Scientist: The target is a HicA family addiction module toxin: MNRLPVISGKELCRTLEKIGYFIDHQTGSHIILRHESPPYRRLTVPDHKEIAKGTLRAIIRQAGLTVEEFKELLL

The starting antibody Fv, numbered sequentially along each chain, is: VH: QVQLQESGAGLVKPSETLSLTCGVAGGSISGYVWSWIRQPPGKGLEWIGEILQGEVTYYNPSLKSRVTISVDTSKSQFSLKLSSVTAADTAVYYCARGELDEGLDGAFAYWGQGTLVTVSS VL: DIQMTQSPSILSASVGDRVTITCRASQSDVDAVAWYQQKPGKAPTLVIYDTSKLYSGVPSRFSGTESGTEFTLTISSLQPDDFATYYCQQGYDSPRTFGQGTKLEIK

In silico complex, binder last:
Amino acid sequence: MNRLPVISGKELCRTLEKIGYFIDHQTGSHIILRHESPPYRRLTVPDHKEIAKGTLRAIIRQAGLTVEEFKELLL
Amino acid sequence: QVQLQESGAGLVKPSETLSLTCGVAGGSISGYVWSWIRQPPGKGLEWIGEILQGEVTYYNPSLKSRVTISVDTSKSQFSLKLSSVTAADTAVYYCARGELDEGLDGAFAYWGQGTLVTVSS
Amino acid sequence: DIQMTQSPSILSASVGDRVTITCRASQSDVDAVAWYQQKPGKAPTLVIYDTSKLYSGVPSRFSGTESGTEFTLTISSLQPDDFATYYCQQGYDSPRTFGQGTKLEIK
């Protein structure tokens, strides 16, 4: 299994939509996601062509996922 | 500049709940990862768990059924409860801060001084 | 869980020596390795983060490298302040896991 891939903010948003997140709005270079179920968790995703590795790991954690669970979602 | 300080009882009886609080001074509690790490005397470090954004928790699977980590933002504190303790839970307990965003990617730059908790009848 | 197997357990060395401490990860996709120094009775202090980045205020004689599943802490010229126990830690995924430690002792 390869290390975390380099992905864009838009790719990250599409992946998170698979688990109930949706784009709520965008503020400048940041896309705001909300989860459709209680407690309606919010995430902030940078709208960058390439998300920095540490930022990607932080968002994965904020989404309640392990890195391995996230990699499964990318497949 | 950020300072972490563990507090709580140093002696806990078997089967009872170990309860610790980490006070956070000189910085915000928001925007960071708040962790508990322990070290049995003369042994290595064991990550217990963490909380981020005051709500998302990750626990070491070896402890997960016994661990609760929570945050009290109004007091700038986060806490550990470890239920059903045995002598194997005797350790120095550290609180630590990790970064939520890029920078110190998965590392702990700020640690409390540690507090020894002994489980004994 | 990702296991970090650290070696050696004890390392005896003299001031001025070049020393290396190794951690092997149990799977090939591990990164974000940190190294900590711990002196008796004190909390660990961060030395290296993200495998090879030197933490602020840490002397440049410390360095971190990787090759495959192996991660190495190197001290290029050992100083008296460097005798301590060292731990590696993977920051890749939960649960966070540490190597078992290396006690670096004066010869």
């Amino acid at each position: 299994m390869n290390r975390l891939p380099v992905i864009s903010g838009k790719e990250l948003c599409r992946t998170l939509e698979k688990i109930g997140y949706f784009i709520d709005h965008q503020t400048g270079s940041h896309i705001i996601l909300r989860h459709e179920s209680p407690p309606y968790r919010r995430l902030t995703v940078p709208d960058h062509k390439e998300i920095a590795k540490g930022t990607l790991r932080a968002i994965i954690r904020q989404a309640g996922l392990t890195v391995e669970e996230f990699k499964e979602l990318l497949l | 500049q950020v300072q972490l300080q563990e507090s709580g009882a140093g002696l806990v009886k078997p089967s009872e709940t170990l309860s610790l609080t980490c006070g956070v001074a000189g910085g915000s509690i928001s925007g960071y990862v708040w962790s508990w790490i322990r070290q049995p005397p003369g042994k290595g470090l064991e990550w217990i768990g963490e909380i981020l954004q005051g709500e998302v928790t990750y626990y070491n699977p070896s402890l997960k059924s016994r661990v609760t980590i929570s945050v009290d933002t109004s007091k700038s504190q986060f806490s550990l409860k470890l239920s059903s303790v045995t002598a194997a839970d005797t350790a120095v307990y550290y609180c630590a801060r990790g970064e939520l965003d890029e920078g110190l990617d998965g590392a702990f730059a700020y640690w409390g001084q540690g507090t020894l908790v002994t489980v004994s009848s | 869980d990702i296991q970090m197997t650290q070696s050696p357990s004890i390392l005896s060395a003299s001031v001025g020596d070049r020393v290396t401490i190794t951690c092997r990860a149990s799977q090939s996709d591990v990164d974000a390795v940190a190294w900590y120094q711990q002196k008796p009775g004190k909390a660990p202090t961060l030395v290296i983060y993200d495998t090879s980045k030197l933490y602020s205020g840490v002397p440049s004689r410390f360095s971190g490298t990787e090759s495959g599943t192996e991660f190495t802490l190197t001290i290029s010229s050992l100083q008296p302040d460097d005798f301590a126990t060292y731990y590696c830690q993977q920051g890749y995924d939960s649960p966070r896991t540490f190597g078992q430690g290396t006690k670096l002792e004066i010869k």

Colleague: All the structures and binding outcomes we discuss are computed, and none is measured.

Scientist: Light-chain D93 lies against target T66 and V67 and hydrogen-bonds to the backbone of V67 and E68, near E68's negative charge. What does D93G do?

Colleague: Predicted affinity decreases sharply, and no reliable pose emerges. Those backbone bonds probably matter more than any charge repulsion.

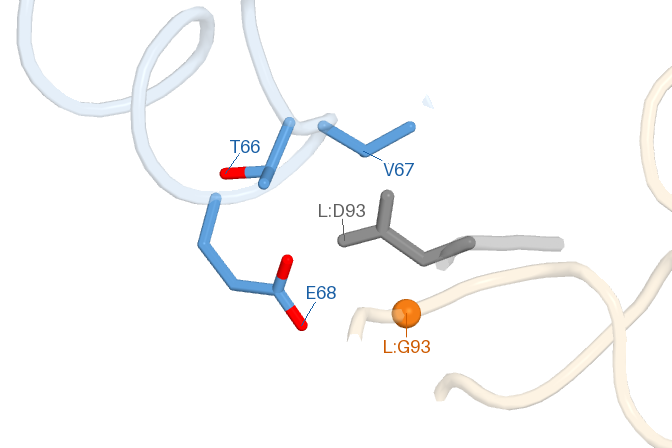
Light-chain D93G is shown with the old residue gray, the new one orange, and target T66, V67 and E68 blue. Throughout, dashed lines are the polar contacts of just the one model drawn; the description keeps to bonds found in a majority of the models.

Scientist: Light-chain R96 sits near target R61, another positive charge. What about R96F?

Colleague: It is predicted to bind better and becomes the working design. F96 rests against R61, likely replacing repulsion with packing. Light-chain Y92 also reaches target L4, while light-chain D50 loses its salt bridge to target K53.

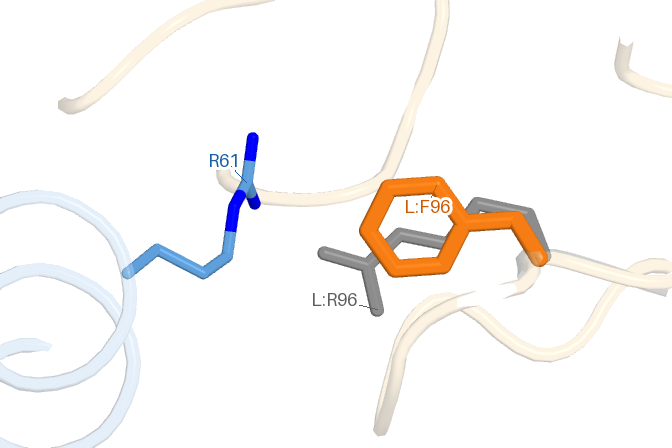
Light-chain R96F appears beside target R61.

Scientist: Heavy-chain V56 touches target R41. How does V56E fare?

Colleague: It scores far below the working design, with no dependable pose. Despite the nearby arginine, this spot may prefer a compact nonpolar group to an acid.

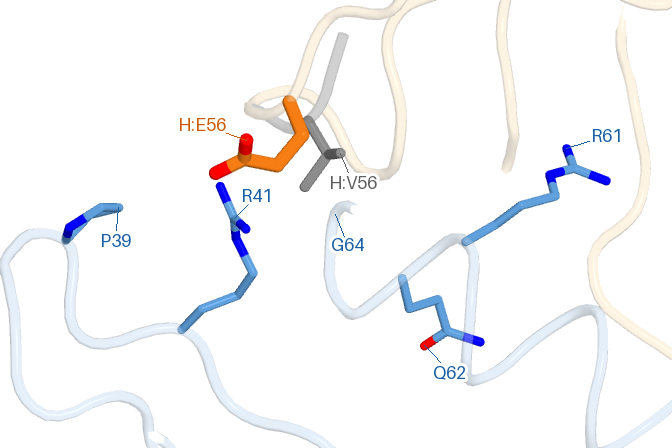
Heavy-chain V56E is overlaid on the earlier pose near target R41, R61 and Q62.

Scientist: And heavy-chain L100E, where the leucine contacts target Q62?

Colleague: The modelled interaction gets weaker. The glutamate only grazes target G54 and A58, so it probably gives up packing without finding a charge partner.

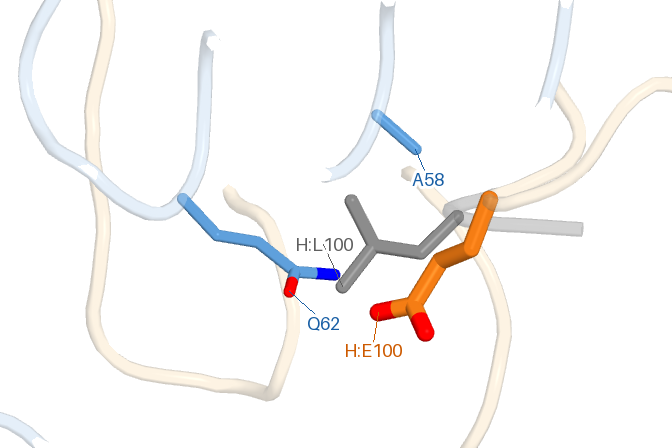
Heavy-chain L100E is drawn with target A58 and Q62.

Scientist: Back at light-chain D93, which bonds to the backbone of target V67 and E68, what does D93N do?

Colleague: It is predicted to be very harmful, and the pose is uncertain. Asparagine has nearly the same shape, suggesting that the charged carboxylate matters, perhaps as a better acceptor for backbone NH groups.

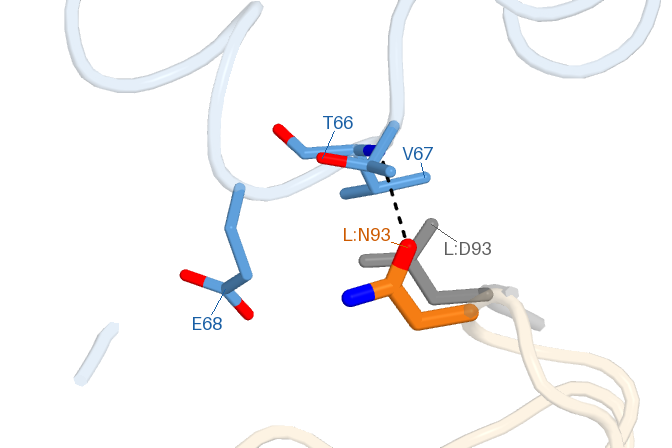
Light-chain D93N appears with target T66, V67 and E68.

Scientist: Heavy-chain D105 forms a salt bridge with target R57. What happens with D105V?

Colleague: Predicted affinity increases, and the mutation is kept. Valine packs against target A58 while its backbone bonds to R57. This helical patch seems to suit a small hydrophobic group, though light-chain contacts also shift.

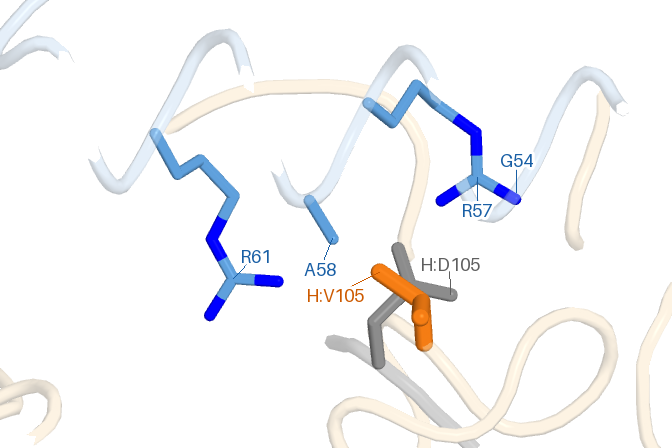
Heavy-chain D105V sits among target G54, R57, A58 and R61.

Scientist: Light-chain F96 now rests on target R61. What about F96W?

Colleague: That mutant is predicted to bind much worse. Tryptophan still meets R61, but heavy-chain V105 loses its bond to target R57, and light-chain contacts with target M1 disappear. The larger ring may nudge the interface out of place.

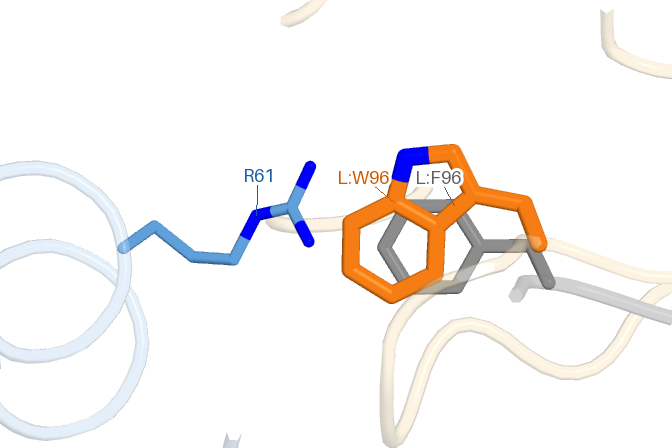
Light-chain F96W is shown beside target R61.

Scientist: Heavy-chain Q53 just brushes target Q62. How does Q53H compare?

Colleague: It scores far below the working design. Histidine packs against Q62, and light-chain D31 gains a salt bridge to target K53, so the contacts don't explain the drop.

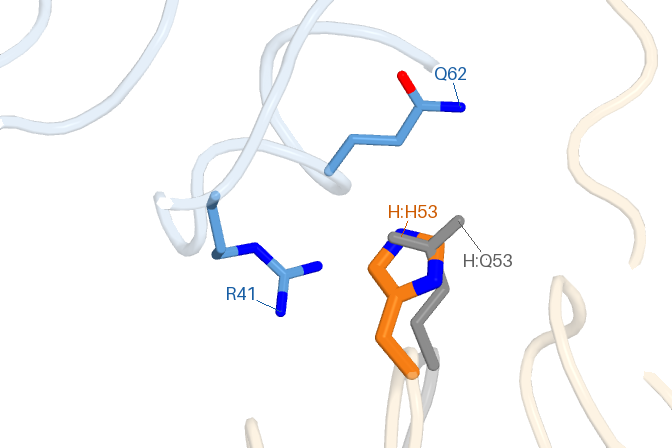
Heavy-chain Q53H appears near target R41 and Q62, with the old binder overlaid on the new pose.

Scientist: Heavy-chain Y58 covers target R61, G64 and L65, bonding to the backbone of R61 and L65. What does Y58H do?

Colleague: The modelled interaction gets stronger, so H58 stays. It retains the packing and the R61 bond, though not the L65 bond. Heavy-chain V56 now reaches target Q62, and heavy-chain E102 bonds to target T55's backbone. The smaller ring may let neighboring loops settle closer.

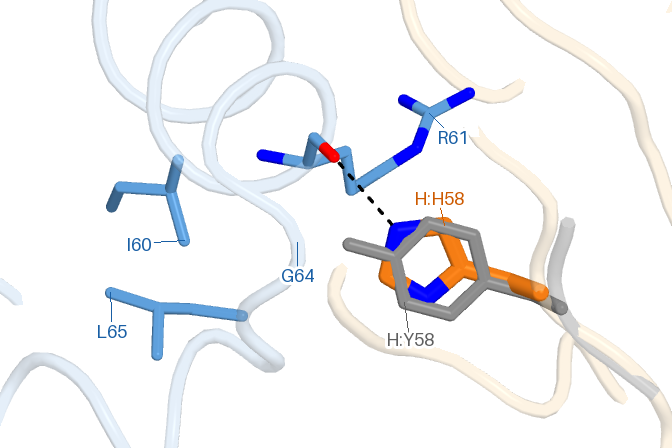
Heavy-chain Y58H is drawn with target I60, R61, G64 and L65.

Scientist: Light-chain D93 still holds the backbone of target V67 and E68. And D93T?

Colleague: Predicted affinity decreases. Threonine keeps the V67 contacts but loses the E68 bond and the packing against target T66. Again, the carboxylate seems best suited to this backbone.

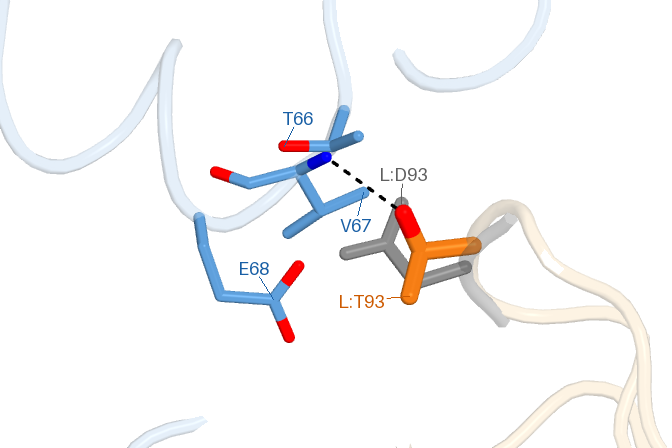
Light-chain D93T faces target T66, V67 and E68.

Scientist: Light-chain Y92 touches target L4, R57 and V67 and hydrogen-bonds to K71. What about Y92F?

Colleague: It is predicted to bind far worse. The ring now meets target N2, R3, L4 and V67, with no K71 bond, and heavy-chain H58 loses its bond to target R61. The hydroxyl probably helps position the binder.

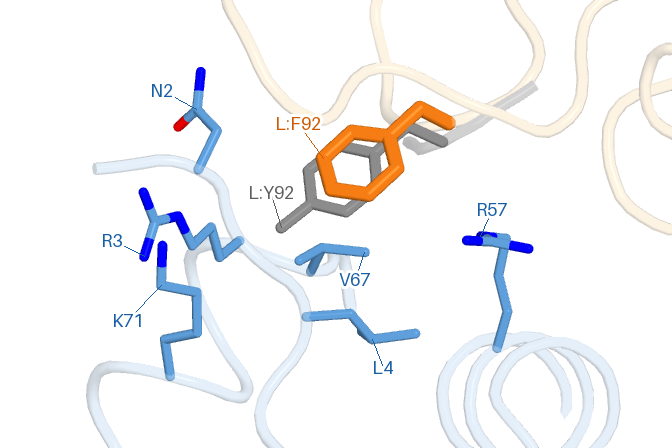
Light-chain Y92F appears among target L4, R57, V67 and K71.

Scientist: Heavy-chain V105 contacts target G54, A58 and R57, and light-chain F96 contacts target R61. How does heavy-chain V105T + light-chain F96W do?

Colleague: The modelled interaction gets much weaker. T105 trades those contacts for a hydrogen bond to R61, which W96 still touches. F96W alone is predicted to be very harmful, so threonine's share is unclear.

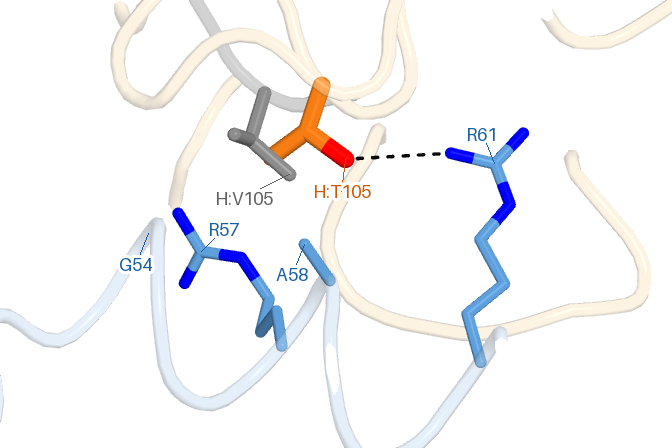
Heavy-chain V105T is shown with target G54, R57, A58 and R61.

Scientist: Heavy-chain L52 lies on target R61 and Q62, while light-chain Y92 bonds to target K71. What about heavy-chain L52D + light-chain Y92F?

Colleague: The pair scores below the working design. D52 forms a salt bridge with target R41, and F92 again lacks the K71 bond. The drop is milder than with Y92F alone, so L52D may partly compensate, but it is untested by itself.

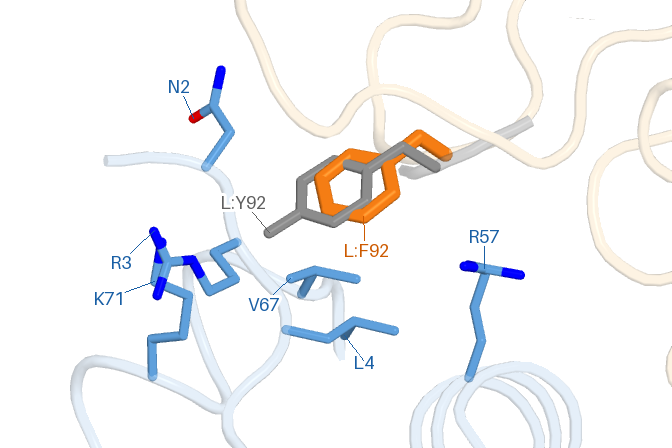
Light-chain Y92F from this pair is drawn with target N2, L4, V67 and K71.

Scientist: Heavy-chain G106 hardly reaches target R61. What does G106K do?

Colleague: Predicted affinity decreases steeply. Lysine puts a positive charge beside R61, the pose moves, and heavy-chain L52 loses contact with that arginine. Both crowding and repulsion are plausible causes.

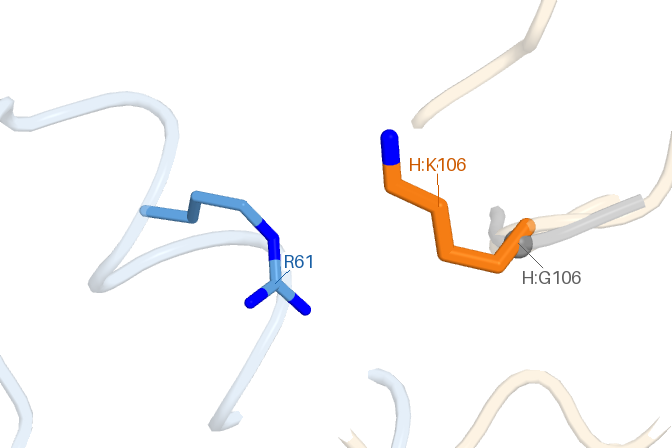
Heavy-chain G106K appears beside target R61, with the old binder overlaid on the new pose.

Scientist: Heavy-chain V56 touches target R41 and Q62. Light-chain D29 touches target M1 and R3 and pairs with K71's charge. How does heavy-chain V56D + light-chain D29L fare?

Colleague: It is predicted to be very harmful, leaving no trustworthy pose. An acid at heavy-chain 56 may again fit poorly, but leucine also cannot form the salt bridge, so neither mutation can be singled out.

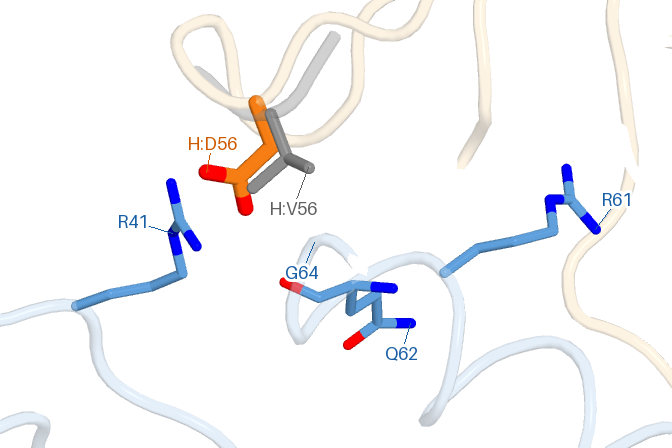
Heavy-chain V56D is overlaid on the earlier pose near target R41, R61, Q62 and G64.

Scientist: What if heavy-chain G106, skimming target R61, takes the mutation G106Y?

Colleague: That mutant scores far below the working design. Tyrosine lies against target R57, but heavy-chain E102 loses its hydrogen bonds to target G54 and T55. Together with lysine, this suggests the loop has little room here.

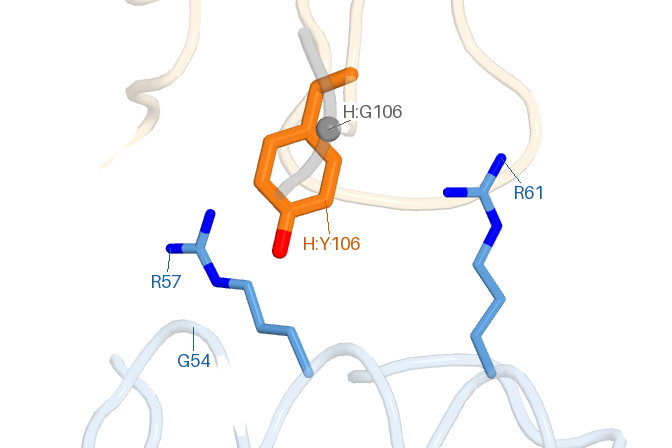
Heavy-chain G106Y sits near target G54, R57 and R61.

Scientist: Heavy-chain V33 grazes target R61, and light-chain S94 grazes target T66. What about heavy-chain V33T + light-chain S94T?

Colleague: The pair is predicted to be helpful and is kept. T33 remains at the edge of R61, T94 packs against it, and heavy-chain Q53's backbone bonds to target Q62. T94's added methyl may improve the fit, but neither mutation is tested alone.

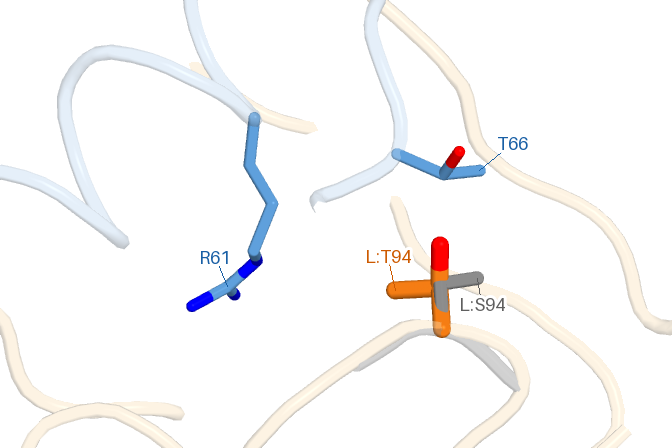
Light-chain S94T is shown with target R61 and T66.

Scientist: Which design ranks highest overall?

Colleague: The one with heavy-chain V33T + Y58H + D105V and light-chain S94T + R96F. It is predicted to bind far better than the start, with a confidently modelled interface: VH: QVQLQESGAGLVKPSETLSLTCGVAGGSISGYTWSWIRQPPGKGLEWIGEILQGEVTHYNPSLKSRVTISVDTSKSQFSLKLSSVTAADTAVYYCARGELDEGLVGAFAYWGQGTLVTVSS VL: DIQMTQSPSILSASVGDRVTITCRASQSDVDAVAWYQQKPGKAPTLVIYDTSKLYSGVPSRFSGTESGTEFTLTISSLQPDDFATYYCQQGYDTPFTFGQGTKLEIK

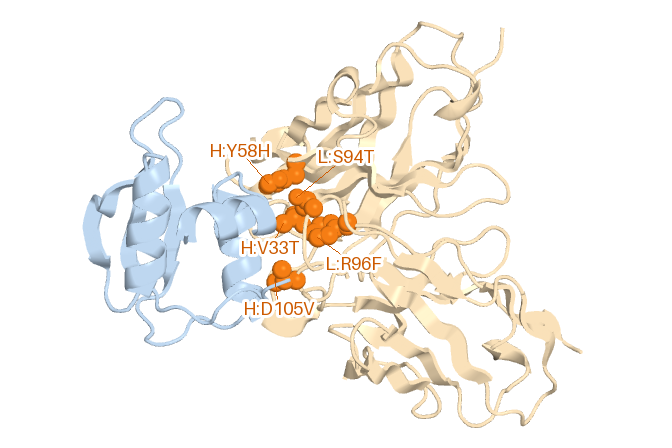
The final complex shows the target in pale blue, the binder in pale orange and the changed side chains as orange spheres.

Scientist: What does this target want from a binder?

Colleague: The predictions favor surrounding target R61 with a salt bridge from heavy-chain E50 and packing from heavy-chain L52 and H58 and light-chain T94 and F96. Along the same helix, they favor a small hydrophobic residue at heavy-chain 105 and hydrogen bonds from heavy-chain E102.

On the light chain, they favor aspartate at 93 for the target backbone and tyrosine at 92 for target K71. Light-chain D29 also pairs with K71, and light-chain D31 with target R3, K53 and R57.

They disfavor positive charge near target R61, yet acids are not welcome everywhere: heavy-chain 56 and 100 do better as valine and leucine. They also argue against bulk at heavy-chain 106, histidine at heavy-chain 53 and tryptophan at light-chain 96.